The target is a PilZ domain-containing protein from Nitrospirota.

Target sequence: MEGRKHTRFAVQLPVSFSGDQLSDGGTILNVSAEGCAITSDTVVGVAVYLQLTMQLREREEPVQVDLAAVRWVSKSRFGVEFIKIRPEEGERLKKFVKVLESTT

Starting nanobody, numbered sequentially along the chain: QVQLVESGGGLVQAGGSLRLSCAASGSIGRLILAGWYRQAPGKQRELVATINSIGITNYADSVKGRFTISRDNAKNTVYLQMNSLKPEDTAVYYCRHVDFSGNRPPAYWGQGTQVTVSS

Structure prediction before any mutation:
Amino acid sequence: MEGRKHTRFAVQLPVSFSGDQLSDGGTILNVSAEGCAITSDTVVGVAVYLQLTMQLREREEPVQVDLAAVRWVSKSRFGVEFIKIRPEEGERLKKFVKVLESTT
Amino acid sequence: QVQLVESGGGLVQAGGSLRLSCAASGSIGRLILAGWYRQAPGKQRELVATINSIGITNYADSVKGRFTISRDNAKNTVYLQMNSLKPEDTAVYYCRHVDFSGNRPPAYWGQGTQVTVSS
């Protein structure tokens, strides 16, 4: 499948998220440079905006996403698109995704 | 398995202060987020405050500026400092921990501690 812009990589990584009057933790199930899927006891609605704290590597500071939009919801899972991320955080995310690409 | 033990609730006059504690024990995994929730009679349980693994906090609008959540990682204990208490803060306060457990993180709840604010 040539032409895919953003490959998703299966993972199991900790995440916390917060939005308007909500805050919870969950597990990242897949990730790309542009978004991720999360499972959690708290499931949010489509078009909700969240801040994320993603622990991508155990010994490093988590990556912060300032704005992520919920694009789909299915049972305990939801998918988000990263909308706003500070440049240095974005570089850390891209570096991590490149590591995943090199190990698959 | 994680056990959560809450303490510090009680009866206090309006304007007073209380400090709630939530001590975690057992098979404590990697903490993703801890928090305090409350439920008044006839109402739904509501978020009060959370603190994540790196200390980022989140507060309900109704308590912002009056309540402070904090952690002592060495004691596996989460605190809620409640200042300027109002009768509207009367509720059972519950501690919650969300731990990392792979595909679906378990959430653990305390049994609750009563806070009663008299006018």

All structures and binding effects described here are computed predictions, and experiments might show something different.

## Step 1: T50R

T50R sharply lowers predicted affinity relative to the starting design, the first parent. In the binder's CDR2, Thr50 rests against target Ser23 and hydrogen-bonds to it. With arginine, the binder cannot be placed reliably, so the new contacts are unknown; the long, charged side chain may simply not fit.

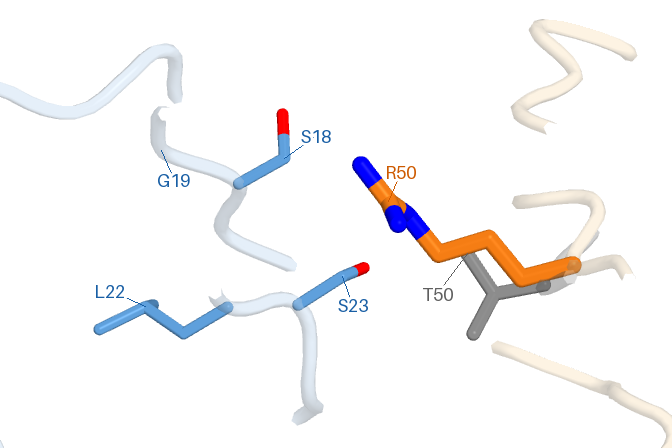
T50R near target Ser18, Gly19, Leu22 and Ser23, with the old side chain gray, the new one orange and target residues blue. In every panel, a dashed line is a polar contact in that particular model; only those that persist from model to model count as bonds in the text.

## Step 2: I32T/T50S

Predicted affinity falls with I32T/T50S, and the parent stays. Ser50 keeps the hydrogen bond to target Ser23 but loses threonine's packing. In CDR1, Ile32 lies against target Pro14, Ser16 and Gly25, whereas the smaller, polar Thr32 finds no lasting partner. Among other shifts, binder Arg96 loses its salt bridge to target Asp41. Either mutation could be responsible.

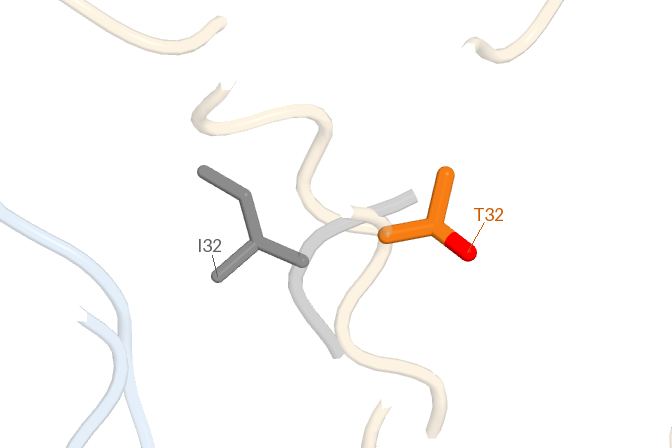
I32T, with the old binder laid onto the new pose.

## Step 3: N103G

N103G raises predicted affinity and gives a new parent. Asn103, in CDR3, only grazes the target, while Gly103 makes a backbone hydrogen bond to target Thr27, taking over from binder Gly102. Neighboring Arg104 also settles against target Ser40 and Ser76. Glycine's backbone freedom probably lets the loop sit more comfortably.

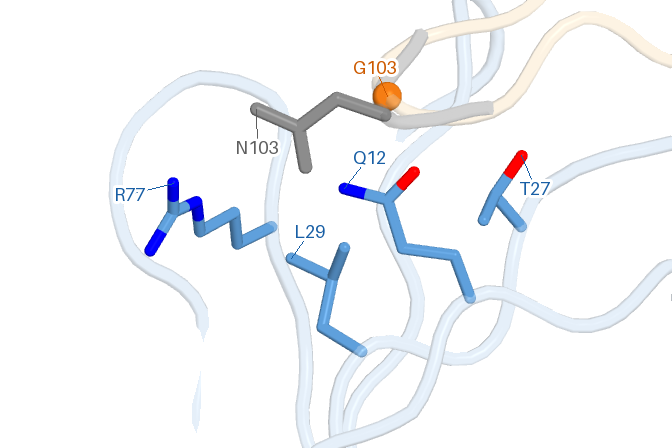
N103G beside target Gln12, Thr27, Leu29 and Arg77.

## Step 4: R104P

With R104P, predicted affinity drops, so Arg104 stays. This CDR3 arginine touches target Ser40 and Ser76 and forms a salt bridge with Asp41. Proline keeps none of these contacts, having neither the reach nor the charge, and it may also constrain the loop.

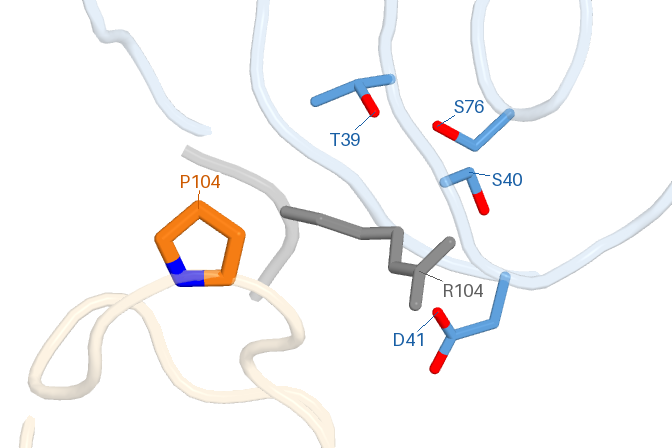
R104P near target Thr39, Ser40, Asp41 and Ser76.

## Step 5: N58D

N58D lowers predicted affinity and is discarded. Asn58, in CDR2, sits against target Ser18 and Ser23, which aspartate merely brushes. The two side chains are similar in size, suggesting that negative charge is the problem, perhaps because this stretch of the target already carries Asp20 and Asp24.

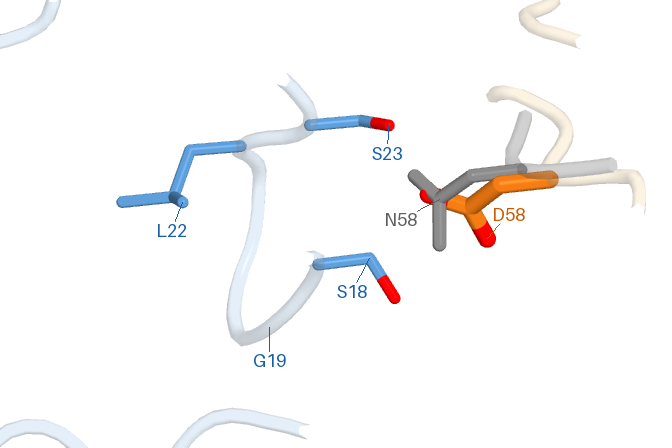
N58D beside target Ser18, Gly19, Leu22 and Ser23.

## Step 6: L33I

Predicted affinity is essentially unchanged by L33I, and the parent keeps leucine. Leu33, in CDR1, contacts target Asp24; isoleucine does the same and also reaches Ser23. Either hydrophobic shape seems acceptable, and the added contact brings no evident benefit.

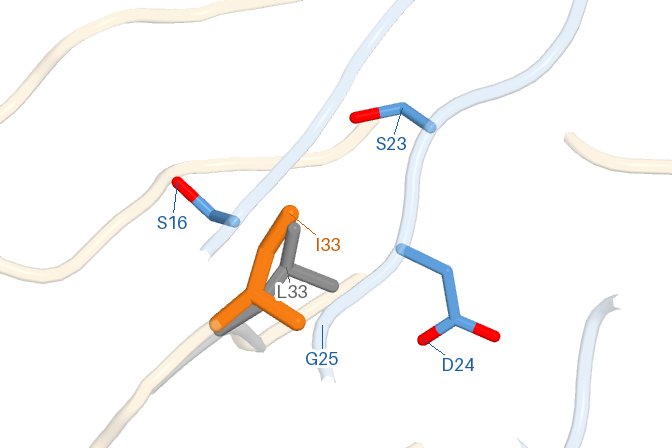
L33I near target Ser16, Ser23, Asp24 and Gly25.

## Step 7: P105R

Predicted affinity rises with P105R, which is carried forward. Pro105, in CDR3, leans on target Gly26. Arginine keeps that contact, hydrogen-bonds to target Thr27 and the Thr39 backbone, and forms a salt bridge with Asp41. Its long, positively charged side chain suits this polar, acidic patch, apparently outweighing some packing lost by binder Ile32, Val98 and Phe100.

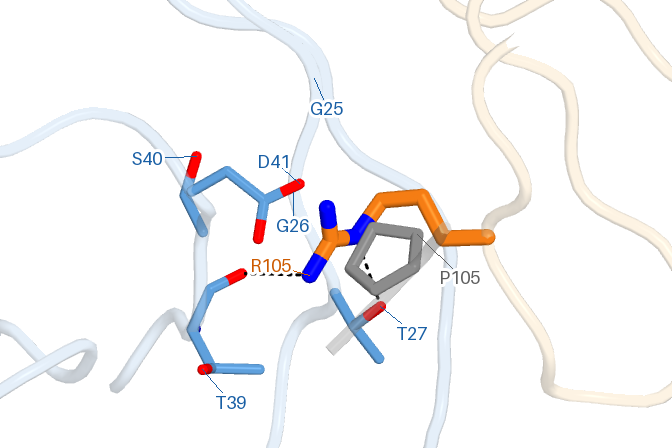
P105R with target Gly26, Thr27, Thr39 and Asp41.

## Step 8: T50G/I56L

T50G/I56L brings a steep fall in predicted affinity and is dropped. Gly50 has no side chain to pack against or hydrogen-bond with target Ser23. Binder position 56 only skims target Thr53 and Gln64, as either isoleucine or leucine. Losing Thr50 is therefore the likelier cause, although the mutations are not tested separately.

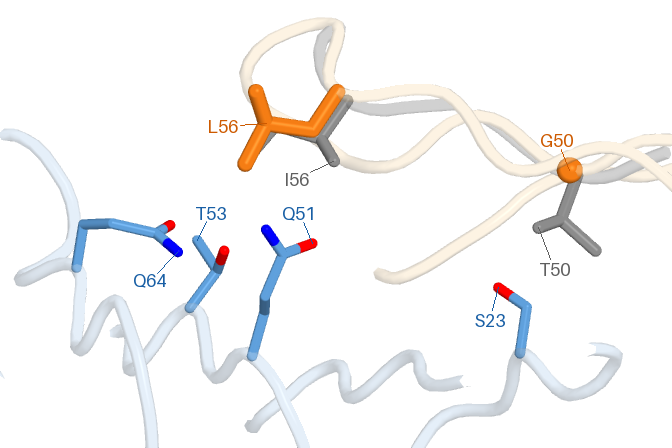
T50G/I56L near target Ser23, Gln51, Thr53 and Gln64.

## Step 9: F100L/R105H

F100L/R105H puts predicted affinity far below that of the parent, which stays. Phe100 covers target Leu13 and Pro14, while leucine reaches only Pro14. His105 touches target Pro14 and still hydrogen-bonds to Thr27, but loses the Thr39 backbone bond and the Asp41 salt bridge, as might be expected of a shorter, mostly neutral residue. Both mutations may contribute.

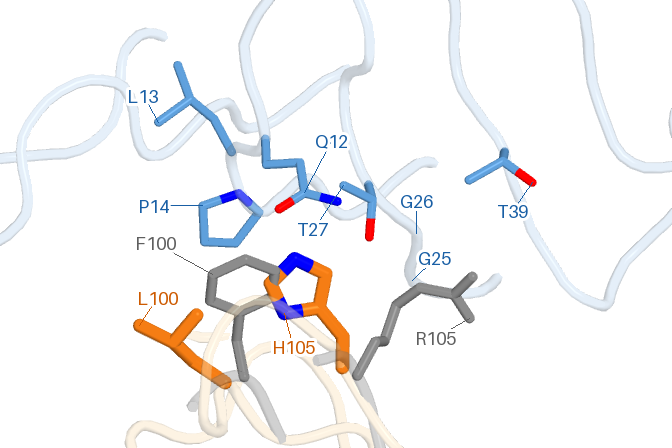
F100L/R105H with target Leu13, Pro14, Gly26, Thr27 and Thr39.

## Step 10: N58I

N58I leaves predicted affinity about level, so the parent is unchanged. Isoleucine preserves the packing against target Ser18 and Ser23 but gives up asparagine's hydrogen bond to the Leu22 backbone. Together with N58D, this suggests that an uncharged, well-packed side chain matters more here than that bond.

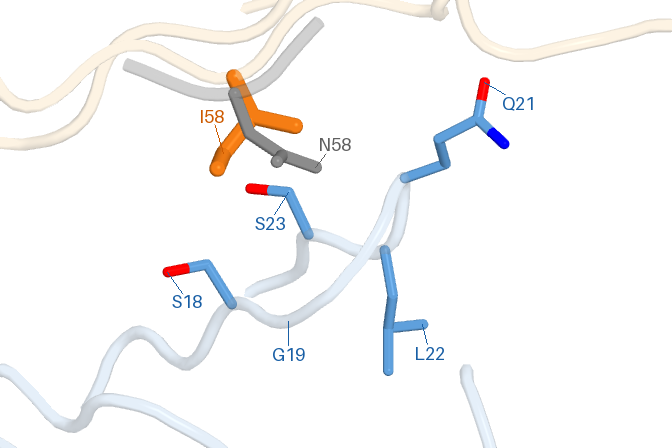
N58I beside target Ser18, Leu22 and Ser23.

## Step 11: N58I/F100W

N58I/F100W increases predicted affinity, and both mutations enter the parent. Ile58 behaves as in the previous step. Trp100 retains phenylalanine's contacts with target Leu13 and Pro14 and extends to Gln12 and Thr27. Since N58I alone is neutral, the gain probably comes from tryptophan's broader ring covering more of this partly hydrophobic surface.

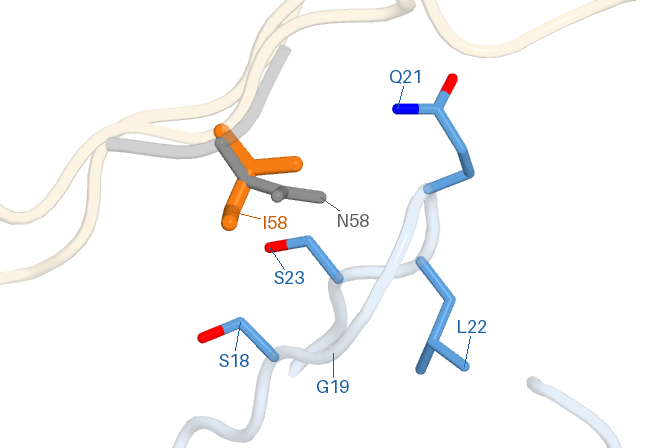
The N58I mutation of this pair, near target Ser18, Gln21, Leu22 and Ser23.

## Step 12: I54S

Predicted affinity holds steady with I54S, which is not adopted. Ile54, in CDR2, nestles against target Thr53 and Pro62, whereas serine hydrogen-bonds to target Gln64. Binder Leu47 also gains contact with target Ser23. The new interactions seem to roughly balance the lost packing.

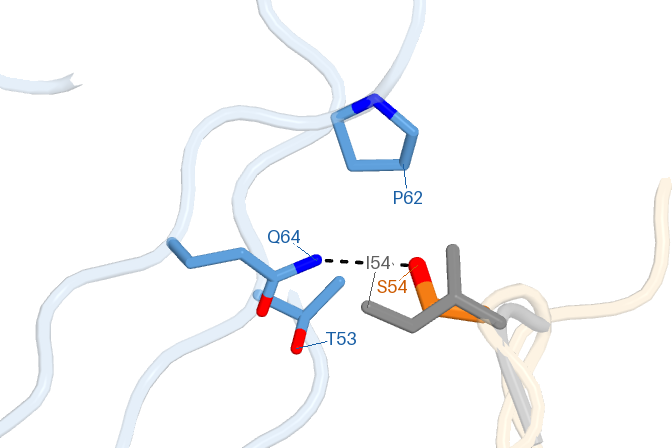
I54S with target Thr53, Pro62 and Gln64.

## Step 13: I32V

I32V makes little difference to predicted affinity, and Ile32 remains. Valine, one carbon smaller, still meets target Ser16 but no longer reaches Pro14. That contact appears dispensable when the side chain stays hydrophobic and branched close to the backbone.

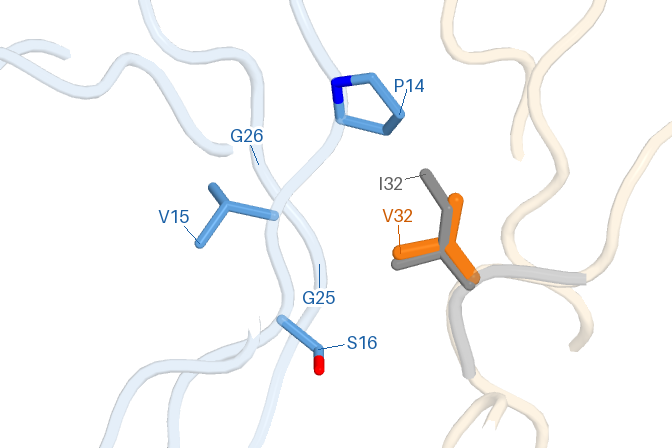
I32V near target Pro14, Val15, Ser16 and Gly25.

## Step 14: T57I/R105P

Predicted affinity declines with T57I/R105P, and neither mutation is kept. Binder position 57 has no stable target contact before or after. Pro105 touches target Pro14 and Thr27 but cannot supply arginine's hydrogen bonds or salt bridge, and binder Trp100 and Gly103 lose contacts too. Step 7 tests the reverse change at 105 alone, which points to R105P as the likely cause.

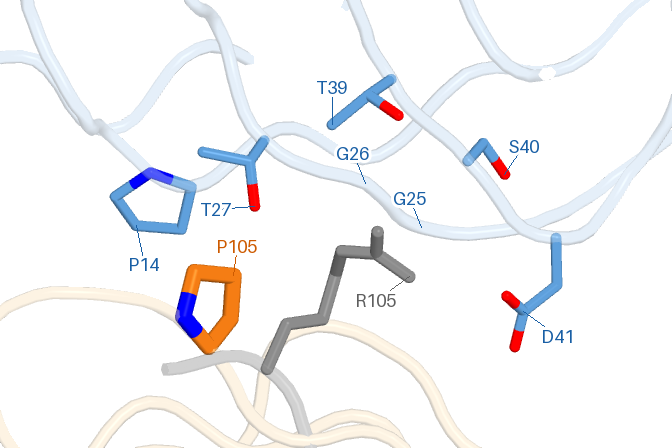
R105P with target Pro14, Gly26, Thr27, Thr39 and Asp41.

## Step 15: R30K

R30K roughly matches the parent in predicted affinity and does not replace it. Arg30, in CDR1, lies along target Gln55 and hydrogen-bonds to it and to the Glu58 backbone. Lysine, also long and positive, keeps both bonds and sheds only the packing.

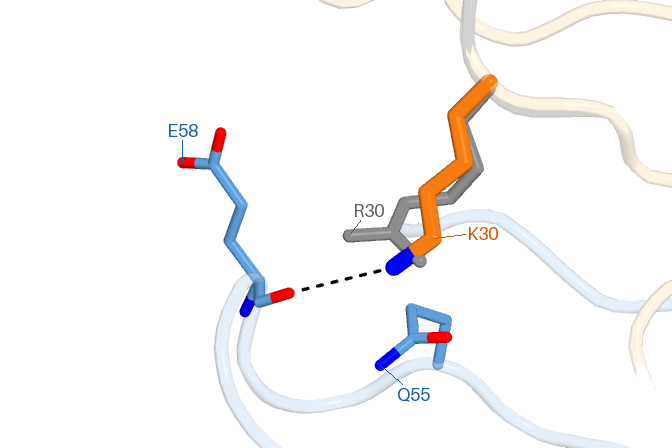
R30K beside target Gln55 and Glu58.

## Step 16: I32L/N52V

I32L/N52V reduces predicted affinity and is set aside. Leu32 holds on to target Pro14 but loses Ser16. In CDR2, Asn52 hydrogen-bonds to target Ser16 and Thr53, while nonpolar valine can only rest against Ser16. Depriving those polar residues of a partner is a plausible cost, though the altered shape at binder position 32 may also matter.

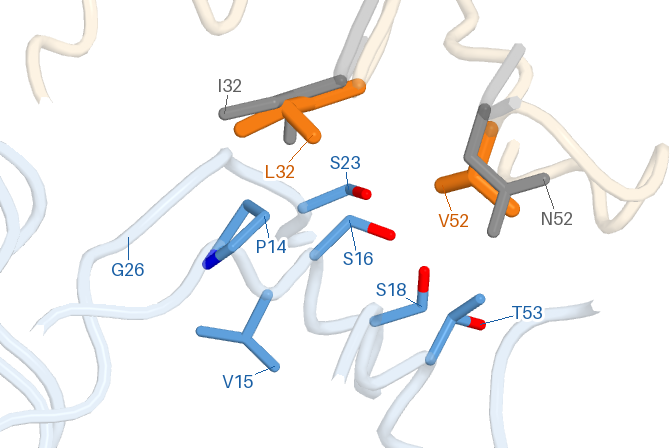
I32L/N52V near target Pro14, Ser16 and Thr53.

## Step 17: R30T

Predicted affinity hardly moves with R30T, so Arg30 stays. The short threonine loses the hydrogen bonds to target Gln55 and Glu58 and makes no persistent contact in their place. Those bonds may be worth little, as often happens when water can satisfy the same groups.

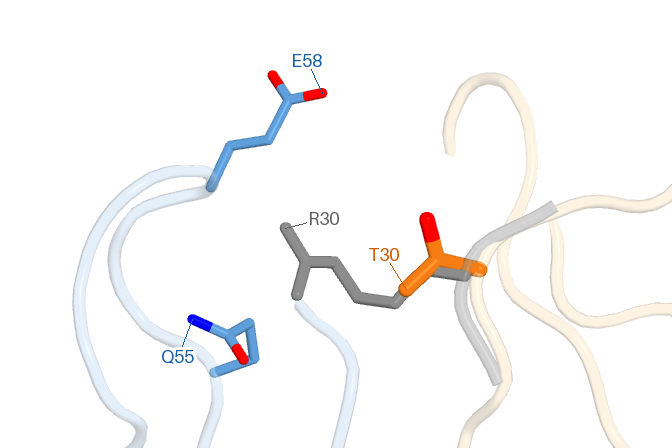
R30T near target Gln55 and Glu58.

## Step 18: R30H

R30H has no clear effect on predicted affinity and is not retained. Histidine makes only glancing contact with target Gln55 and lacks arginine's hydrogen bonds, again suggesting that they contribute little.

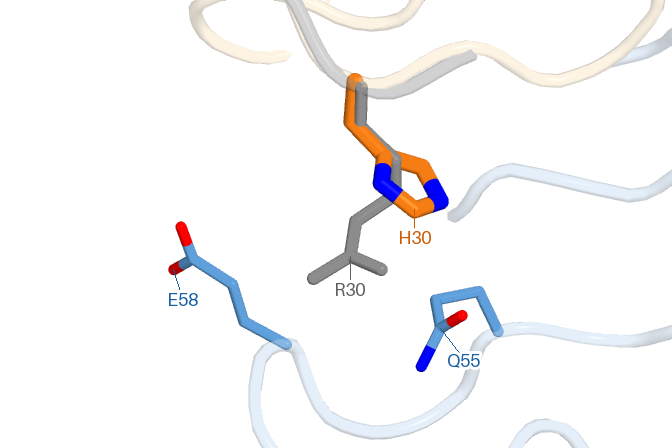
R30H with target Gln55 and Glu58.

## Step 19: R30M

With R30M, predicted affinity is about the same, and the parent stands. Methionine trades arginine's hydrogen bonds for a nonpolar fit against target Pro14 and Gln55. Positive, polar and hydrophobic side chains thus all fare alike here.

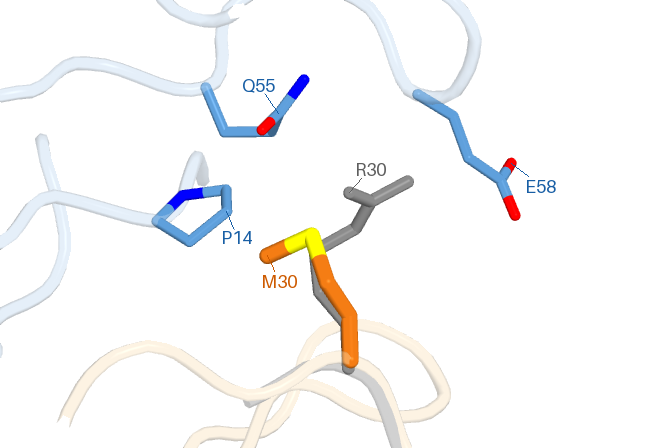
R30M beside target Pro14, Gln55 and Glu58.

## The final design

The best design is the parent from step 11, carrying N58I/F100W/N103G/P105R. Its predicted affinity is far above that of the starting nanobody, and its interface is modelled with confidence.

Final sequence: QVQLVESGGGLVQAGGSLRLSCAASGSIGRLILAGWYRQAPGKQRELVATINSIGITIYADSVKGRFTISRDNAKNTVYLQMNSLKPEDTAVYYCRHVDWSGGRRPAYWGQGTQVTVSS

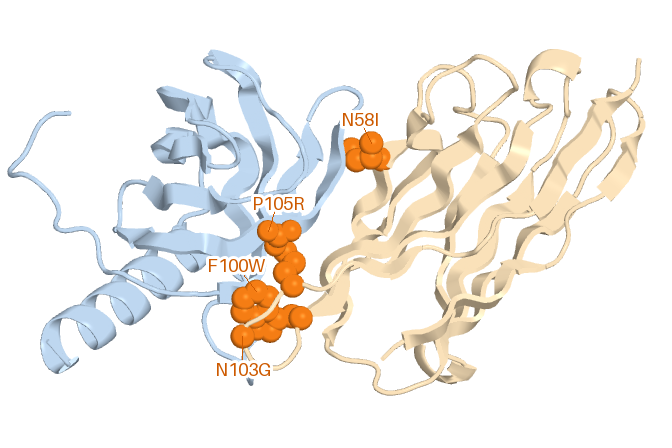
The final complex, with the target pale blue, the binder pale orange and the mutated side chains as orange spheres.

## What this target wants from a binder

In CDR3, the predictions favor a broad aromatic residue at 100 over target Leu13 and Pro14, a flexible glycine at 103, and an arginine at 105 that reaches target Thr27, Thr39 and Asp41. They also prefer arginine to proline at binder position 104.

In CDR2, they favor keeping compact polar residues opposite the target's serines and threonine: Thr50 for Ser23, and probably Asn52 for Ser16 and Thr53. Binder position 58 accepts asparagine or isoleucine, while 32 and 33 in CDR1 allow conservative hydrophobic swaps. Position 54 tolerates serine, and 30 accepts every replacement tried.

The predictions argue against arginine at 50, aspartate at 58 and proline at 104 or 105. Less certainly, because the evidence comes from paired mutations, they also discourage trimming Thr50, making position 32 polar or 52 nonpolar, and using leucine at 100 or histidine at 105.